Target: Cupin type-2 domain-containing protein

Target sequence: MIIDFDKIAEEHIEGFKGGEGKLDVRAFVDDKARIMYSTLRPGACSGKHQHVGSFEAMYVISGELTVYYDDKTEIARVGQLHYCPEGHFHWFENRTDHDVIYLAIVPTLR

Starting minibinder: GEPAYARLNDEERVRVLRIAHPQGRDDLAAQEAELGDRGGAQLRYLRREMREFDEAYDDLERKVAGGEPFSEAFFARVFKAALVFLQ

Predicted complex (target, then binder):
């Protein structure tokens, strides 16, 4: 199976998981995973959330993603991947004035 | 462009939504625990979105139980209501 995000409609999410600002997503979903080509607009952030029955991998395609992971602050840059294992909390933010683009994969563990 | 669920048949779409709905409630519970009274407007927004998803989800389960056909417009409504809570 090949997923072509150019063929998927962009969804506009305001305040993802209770955060602020805009996240635009081209998503493929099934009962095994969510696979998302995501654009986090300048100044936007997710709300803090826990992964239960899943984990999240976020591979940075463009820009710099600020990640808050279990009380740590880290920056993921192009070519790096943020990994939030099951049971852990994270939230993330675009502290820059340009888009952050990342691939997010959320496999269902059950 | 096509929607996130375009390649799924009706039964697969129902399975996705049955996974997403309890996860959405867990996400709201986690945000309530994290933000408490500090969460004001963000929690009010998230609670409103969850109520819309609950409503759409209840309609989904009624249609399943009644053996009713699903339209594309119906799935568009349910997946839109789920959007904030899809991971």
């Amino acid at each position: 199976m090949i997923i072509d995000f150019d063929k998927i409609a962009e969804e506009h999410i305001e305040g993802f998981k209770g955060g602020e600002g805009k996240l635009d997503v081209r998503a493929f979903v099934d009962d095994k995973a969510r696979i998302m080509y995501s654009t986090l607009r300048p100044g936007a952030c997710s709300g803090k959330h826990q992964h239960v029955g899943s984990f999240e991998a976020m591979y940075v395609i463009s820009g710099e993603l600020t990640v808050y992971y279990d009380d740590k602050t880290e920056i993921a840059r192009v070519g790096q991947l943020h990994y939030c294992p099951e049971g852990h909390f994270h939230w993330f933010e675009n502290r820059t004035d340009h888009d952050v683009i990342y691939l997010a994969i959320v496999p269902t563990l059950r | 462009g096509e929607p996130a669920y375009a390649r799924l048949n009706d039964e697969e779409r129902v399975r996705v939504l049955r996974i997403a709905h309890p996860q959405g409630r867990d996400d709201l519970a986690a945000q309530e625990a994290e933000l408490g009274d500090r969460g004001g407007a963000q929690l009010r927004y998230l609670r409103r979105e969850m109520r819309e998803f609950d409503e759409a989800y209840d309609d989904l389960e009624r249609k399943v139980a009644g053996g009713e056909p699903f339209s594309e417009a119906f799935f568009a409504r349910v997946f839109k209501a789920a959007l904030v809570f899809l991971q």

All structures and binding effects here were computed, and experiments might show otherwise.

## Variant 1: p.Asp27Glu

Binder Asp27, in helix 1, lay against target Lys17 and formed a salt bridge with it. In the p.Asp27Glu variant, predicted binding was stronger than in the starting design. Glu27 kept the bridge and also reached target Val52, so the longer side chain probably fitted the site better. Binder Arg7 gained a hydrogen bond to the backbone of target Ile2. This variant became the incumbent, the base for further edits.

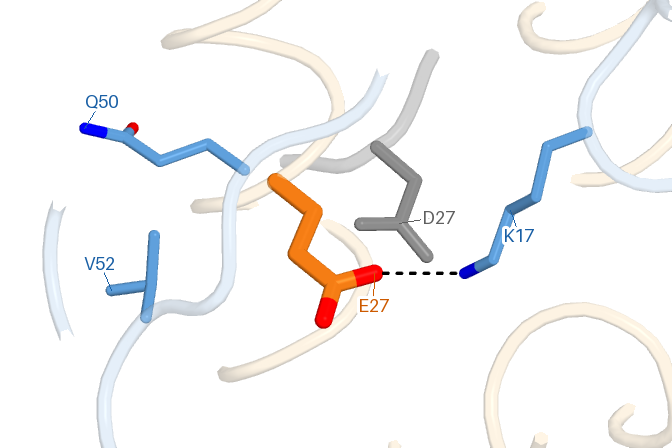
The p.Asp27Glu site, with the old side chain gray, the new one orange, and target Lys17, Gln50 and Val52 blue. In every panel, a dashed line is a polar contact in that particular model; some don't hold up in repeat predictions, and the text doesn't count them.

## Variant 2: p.Glu34Phe

Binder Glu34, in helix 1, touched target Lys48 and Phe89 and paired with the lysine's charge. The binder bearing p.Glu34Phe was predicted to underperform the incumbent. Phe34 retained only the Phe89 contact, suggesting that an aromatic ring could not make up for the salt bridge.

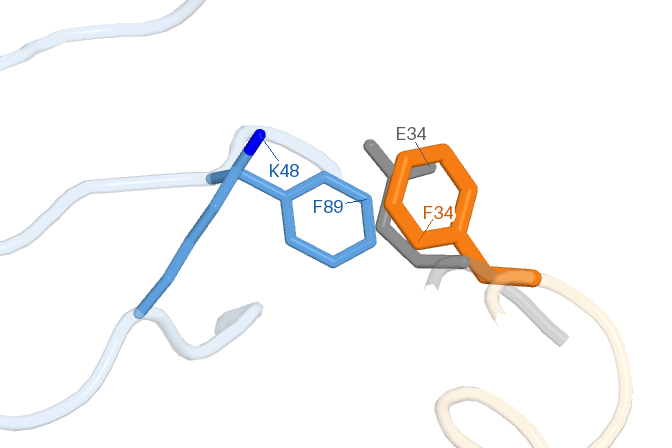
The p.Glu34Phe site with target Lys48 and Phe89.

## Variant 3: p.Ala30Phe

Binder Ala30, in helix 1, rested on target Gln50. With p.Ala30Phe made, binding was expected to be poorer than the incumbent's. The ring met target Lys48, His49 and Phe89 instead, while binder Gln23, Asp26 and Glu34 lost contacts. Its bulk may have displaced the helix.

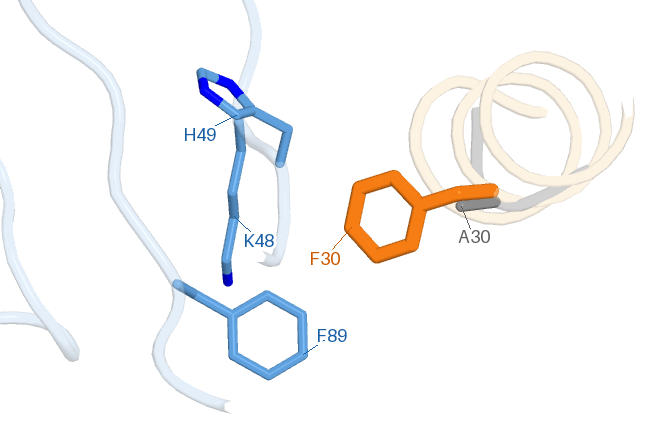
The p.Ala30Phe site with target Lys48, His49 and Phe89, the old binder overlaid on the new pose.

## Variant 4: p.Leu8Ser, p.Glu34Met, p.Tyr45Phe

Binder Leu8, in the opening loop, touched target Asp30, Glu34 bridged to target Lys48, and Tyr45, in helix 2, lay against target Lys17 and Gly18. With these edits applied, modelled binding was reduced. The binder sat differently: Ser8 had no lasting contact, Met34 met target Val52, and Phe45 kept only target Lys17. Losing the salt bridge plausibly contributed, but the edits' effects could not be separated.

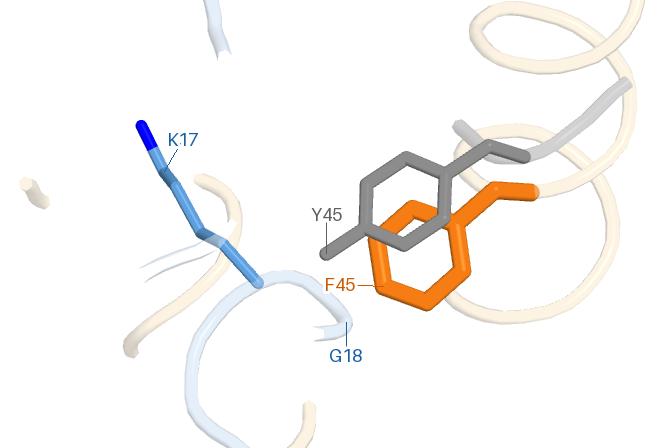
The p.Tyr45Phe site with target Lys17 and Gly18, the old binder overlaid on the new pose.

## Variant 5: p.Gln31Leu

Binder Gln31, in helix 1, hydrogen-bonded to the backbone of target Lys48. In the p.Gln31Leu variant, computed binding was stronger than in the incumbent. Leu31 leaned on Lys48, and binder Glu27 gained a hydrogen bond to the backbone of target Val52, although some contacts elsewhere disappeared. Leucine may have suited both the helix and the lysine's nonpolar stem. The edit was carried forward.

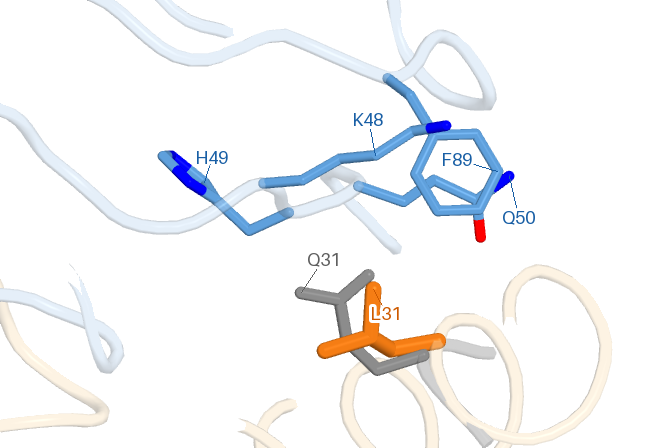
The p.Gln31Leu site with target Lys48, His49, Gln50 and Phe89.

## Variant 6: p.Glu27Lys, p.Gln42Tyr, p.Leu46Trp

Binder Glu27 paired with target Lys17. In helix 2, Gln42 hydrogen-bonded to the backbones of target Lys17 and Lys48, and Leu46 touched Lys17. The binder bearing these edits fell far short of the incumbent in the predictions. Lys27 put a positive charge near target Lys17, Tyr42 kept only the Lys48 side of its link, and Trp46 still touched Lys17. Charge repulsion was a likely contributor, though it was not tested alone.

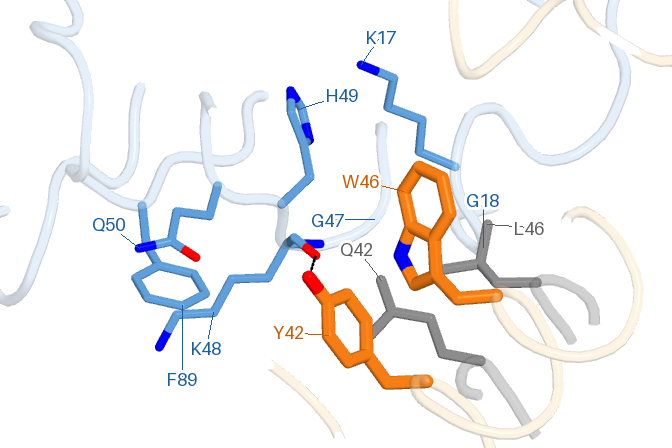
The p.Gln42Tyr and p.Leu46Trp sites with target Lys17, Gly18, Lys48 and nearby residues.

## Variant 7: p.Ala30Val

Binder Ala30 offered only a methyl group to target Gln50. With p.Ala30Val made, binding was expected to be better than the incumbent's. Val30 kept that contact and added target Phe89, while binder Glu27 reached target His51. Valine apparently filled a space too tight for phenylalanine. The edit was kept.

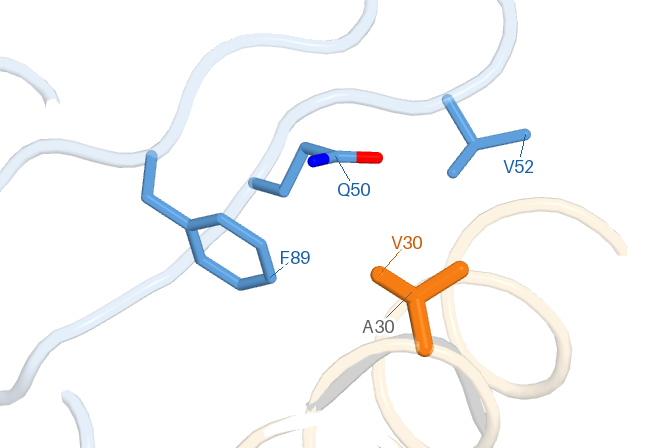
The p.Ala30Val site with target Gln50, Val52 and Phe89.

## Variant 8: p.Ala41Lys

Binder Ala41, in helix 2, had no persistent contact with the target. With p.Ala41Lys applied, predicted binding was roughly maintained. Lys41 only grazed target Glu20, probably too loosely for their opposite charges to matter. The incumbent stayed.

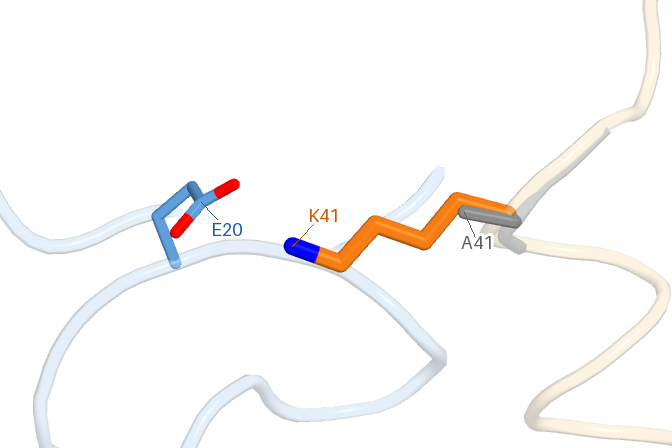
The p.Ala41Lys site with target Glu20.

## Variant 9: p.Gly1Trp, p.Leu31Phe, p.Glu34Gln

The binder's N-terminal Gly1 brushed target Lys7, Ile8 and Ala9. Leu31 lightly met target Lys48 and Phe89, beside the salt bridge made by binder Glu34. In this variant, modelled binding was far weaker than in the incumbent. Trp1 settled on the same target stretch and hydrogen-bonded to the backbone of target Asp6, and Phe31 touched Lys48. However, Gln34 lost the bridge, and binder Glu27 lost target His51 and Val52. The missing charge and extra bulk in helix 1 may both have mattered.

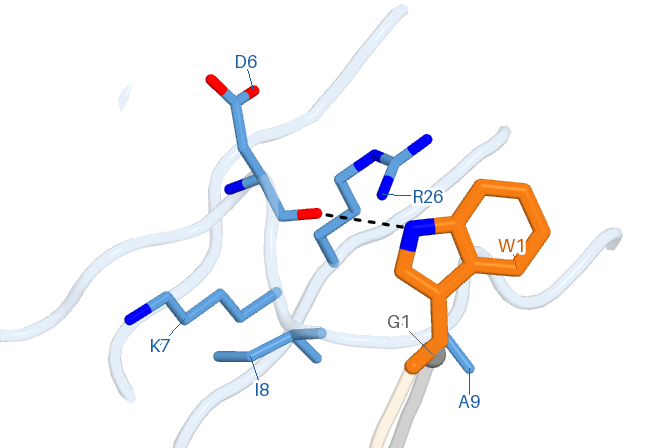
The p.Gly1Trp site with target Asp6, Lys7, Ile8, Ala9 and Arg26.

## Variant 10: p.Arg15Tyr

Binder Arg15, in helix 1, formed a salt bridge with target Asp31. The binder bearing p.Arg15Tyr was predicted to underperform the incumbent. Tyr15 still touched Asp31, but a neutral ring was presumably a poorer partner for the carboxylate.

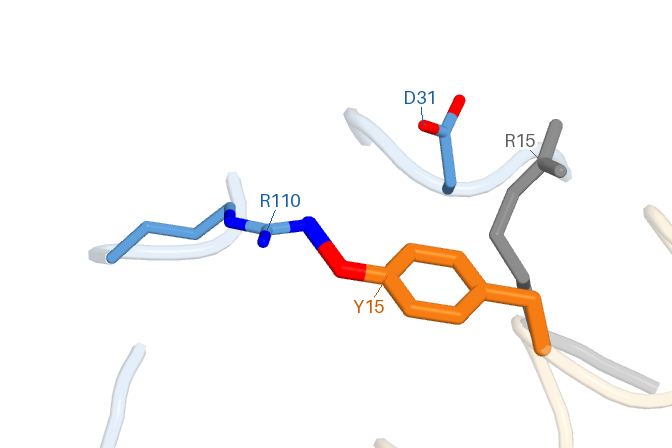
The p.Arg15Tyr site with target Asp31 and Arg110.

## Variant 11: p.Asp26Glu

Binder Asp26, in helix 1, lay against target Val52. With p.Asp26Glu made, binding was expected to be comparable to the incumbent's. Glu26 met the same valine, so the added length seemed to offer little. The edit was not adopted here.

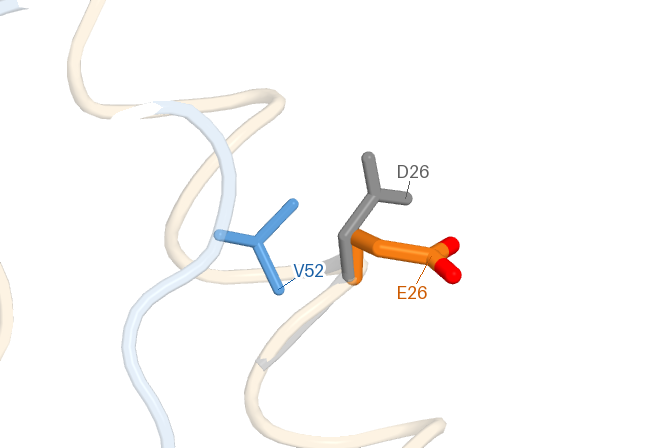
The p.Asp26Glu site with target Val52.

## Variant 12: p.Leu83Arg

Binder Leu83, in helix 3, rested on target Glu11. With p.Leu83Arg applied, computed binding was about unchanged. Arg83 scarcely reached Glu11 and formed no salt bridge, which suggested that little depended on this side chain. The incumbent stayed.

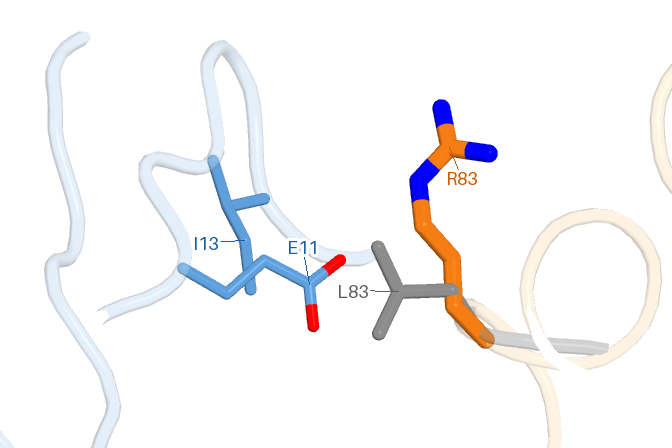
The p.Leu83Arg site with target Glu11 and Ile13.

## Variant 13: p.Gln87Trp

The binder's C-terminal Gln87 touched target Ile13, Phe16 and Met36. In the p.Gln87Trp variant, predicted binding was about as strong as in the incumbent. Trp87 spread across target Phe16, Ala27, Val29, Arg34 and Met36. The contacts did not explain why wider coverage of this largely nonpolar patch brought no gain, and the edit was dropped.

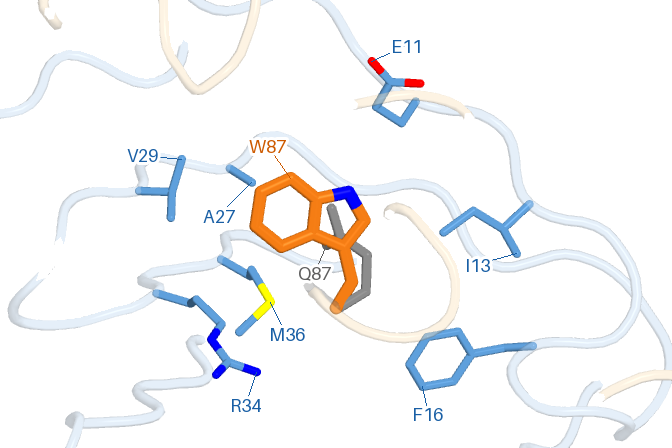
The p.Gln87Trp site with target Ile13, Phe16, Arg34, Met36 and nearby residues.

## Variant 14: p.Leu86Asp

Binder Leu86, in helix 3, lay against target Arg34 and hydrogen-bonded to it through its own backbone. The binder bearing p.Leu86Asp trailed the incumbent in the predictions. Asp86 made a salt bridge with Arg34, but the backbone bonds from binder positions 85 and 86 to that arginine vanished. The new charge pair may have drawn it out of a better arrangement.

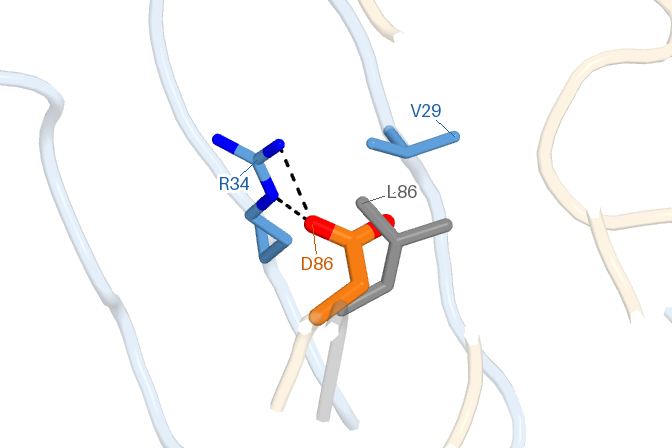
The p.Leu86Asp site with target Val29 and Arg34.

## Variant 15: p.Arg7His, p.Asp26Glu, p.Leu46Met

Binder Arg7, in the opening loop, touched target Met1 and hydrogen-bonded to the backbone of target Ile2. Binder Asp26 and Leu46 met target Val52 and Lys17, respectively. With these edits made, binding was expected to be better than the incumbent's.

His7 lay against target Phe28 and hydrogen-bonded to the backbone of target Val29, while Glu26 and Met46 kept the old partners. Binder Gln23 gained contact with target Val52 and Gly53 as Glu27 withdrew from target His51 and Val52. Histidine may have secured the loop to the target strand, but only p.Asp26Glu had been tried alone, with no clear effect, so the credit remained uncertain. All three edits were carried forward.

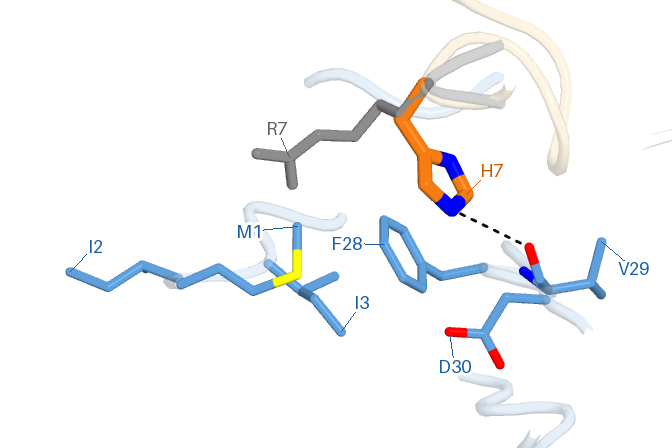
The p.Arg7His site with target Met1, Ile2, Phe28, Val29 and nearby residues.

## Variant 16: p.His7Phe, p.Gln23Glu, p.Glu34Ala

Binder His7 and helix 1 residue Gln23 hydrogen-bonded to the backbones of target Val29 and Gly53, respectively, and Glu34 paired with target Lys48. With these edits applied, modelled binding was reduced. Phe7 kept only target Phe28, Glu23 switched to a salt bridge with target Arg34, and Ala34 kept only target Phe89. The new bridge apparently did not offset the combined losses.

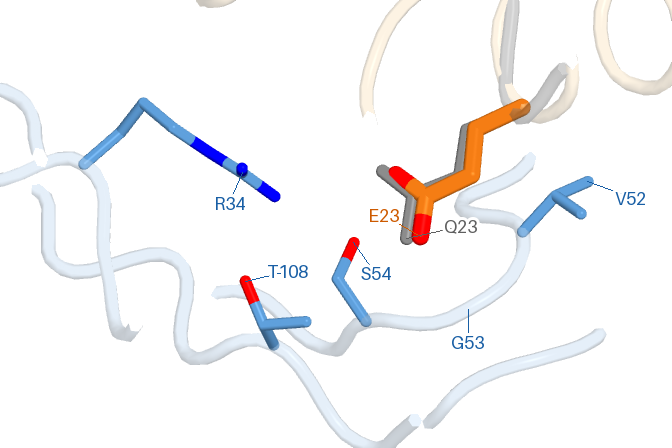
The p.Gln23Glu site with target Arg34, Val52, Gly53, Ser54 and Thr108.

## Variant 17: p.Gly1Gln, p.Gln42Asn, p.Gln87Phe

Binder Gly1 skimmed target Lys7 through Ala9, Gln42 linked the backbones of target Lys17 and Lys48, and Gln87 touched target Ile13, Phe16 and Met36. In this variant, computed binding was about as strong as in the incumbent. Gln1 made closer contact and bonded to the backbone of target Asp6, Asn42 preserved the link, and Phe87 added target Val25 and Ala27. Extra contact at the termini seemed to matter little, though opposing effects could have cancelled. None of the edits was kept.

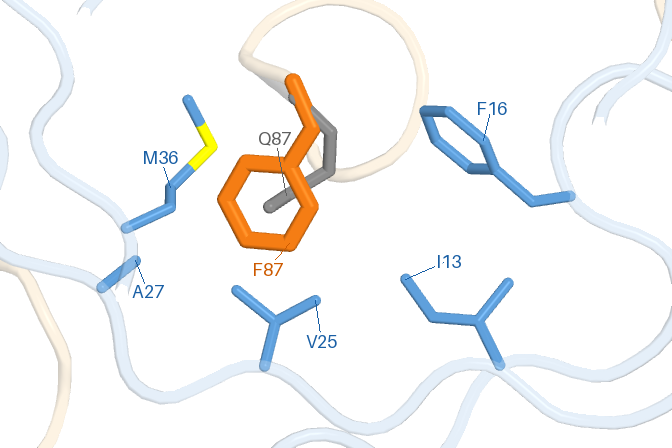
The p.Gln87Phe site with target Ile13, Phe16, Val25, Ala27 and Met36.

## Variant 18: p.Glu27Ser

Binder Glu27 now held just its salt bridge with target Lys17. The binder bearing p.Glu27Ser was predicted to perform like the incumbent. Ser27 hydrogen-bonded to the backbone of target Gln50, and the backbone of binder Val84 bonded to Lys17, perhaps compensating for the lost bridge. The incumbent stayed.

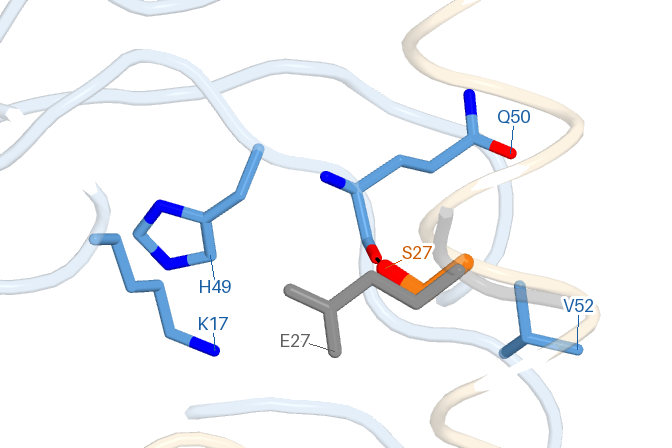
The p.Glu27Ser site with target Lys17, His49, Gln50 and Val52.

## Variant 19: p.Glu27Asp

This edit shortened binder Glu27, the partner of target Lys17, while preserving its charge. With p.Glu27Asp made, binding was expected to be poorer than the incumbent's. Asp27 made no salt bridge here and only brushed target Gln50 and Val52, while binder Gln23 shifted its hydrogen bond from target Gly53 to Val52. Aspartate had also trailed glutamate at the start, when it did bridge, so fit probably mattered more than charge alone.

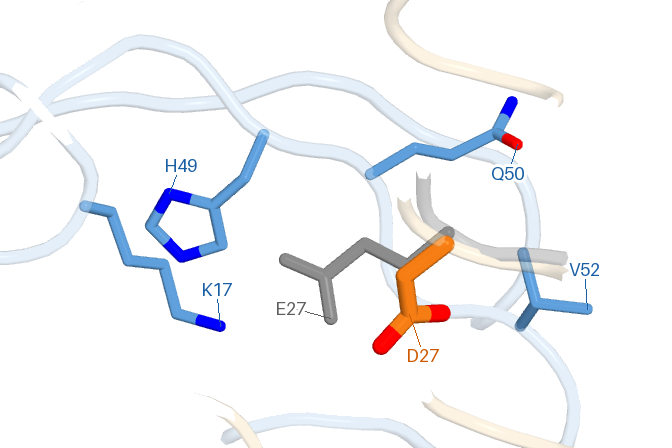
The p.Glu27Asp site with target Lys17, His49, Gln50 and Val52.

## Overall result

Variant 15 was the best design, with predicted binding far better than the start's. It carried p.Arg7His, p.Asp26Glu, p.Asp27Glu, p.Ala30Val, p.Gln31Leu and p.Leu46Met.

Final sequence: GEPAYAHLNDEERVRVLRIAHPQGREELAVLEAELGDRGGAQLRYMRREMREFDEAYDDLERKVAGGEPFSEAFFARVFKAALVFLQ

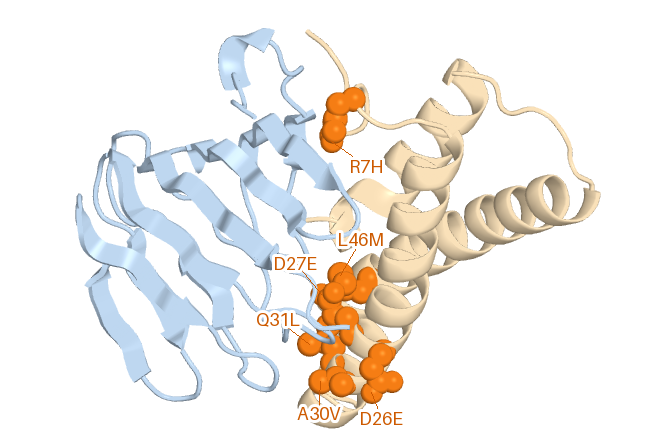
The whole final complex, with the target pale blue, the binder pale orange and side chains that differ from the start as orange spheres.

## What the target favored

The predictions favored charge matching along binder helix 1, with Arg15 facing target Asp31 and Glu34 facing target Lys48. Every variant lacking Glu34 fared worse, although only one isolated that position. Between these anchors, they favored a compact nonpolar valine at 30, leucine at 31, and glutamate or serine over aspartate at 27.

The best modelled interface also used binder His7, Gln23 and Gln42 as hydrogen-bonding side chains against the target backbone, with Tyr45 and Met46 against target Lys17, though these were varied only in combinations. Binder Glu2 and Ala4 paired backbone to backbone with the target and were never edited.

The predictions argued against aromatic rings at binder positions 15, 30 and 34, aspartate in place of Leu86 and, less certainly, a positive charge at 27. Positive charges at 41 or 83 and larger rings at 87 brought no predicted benefit.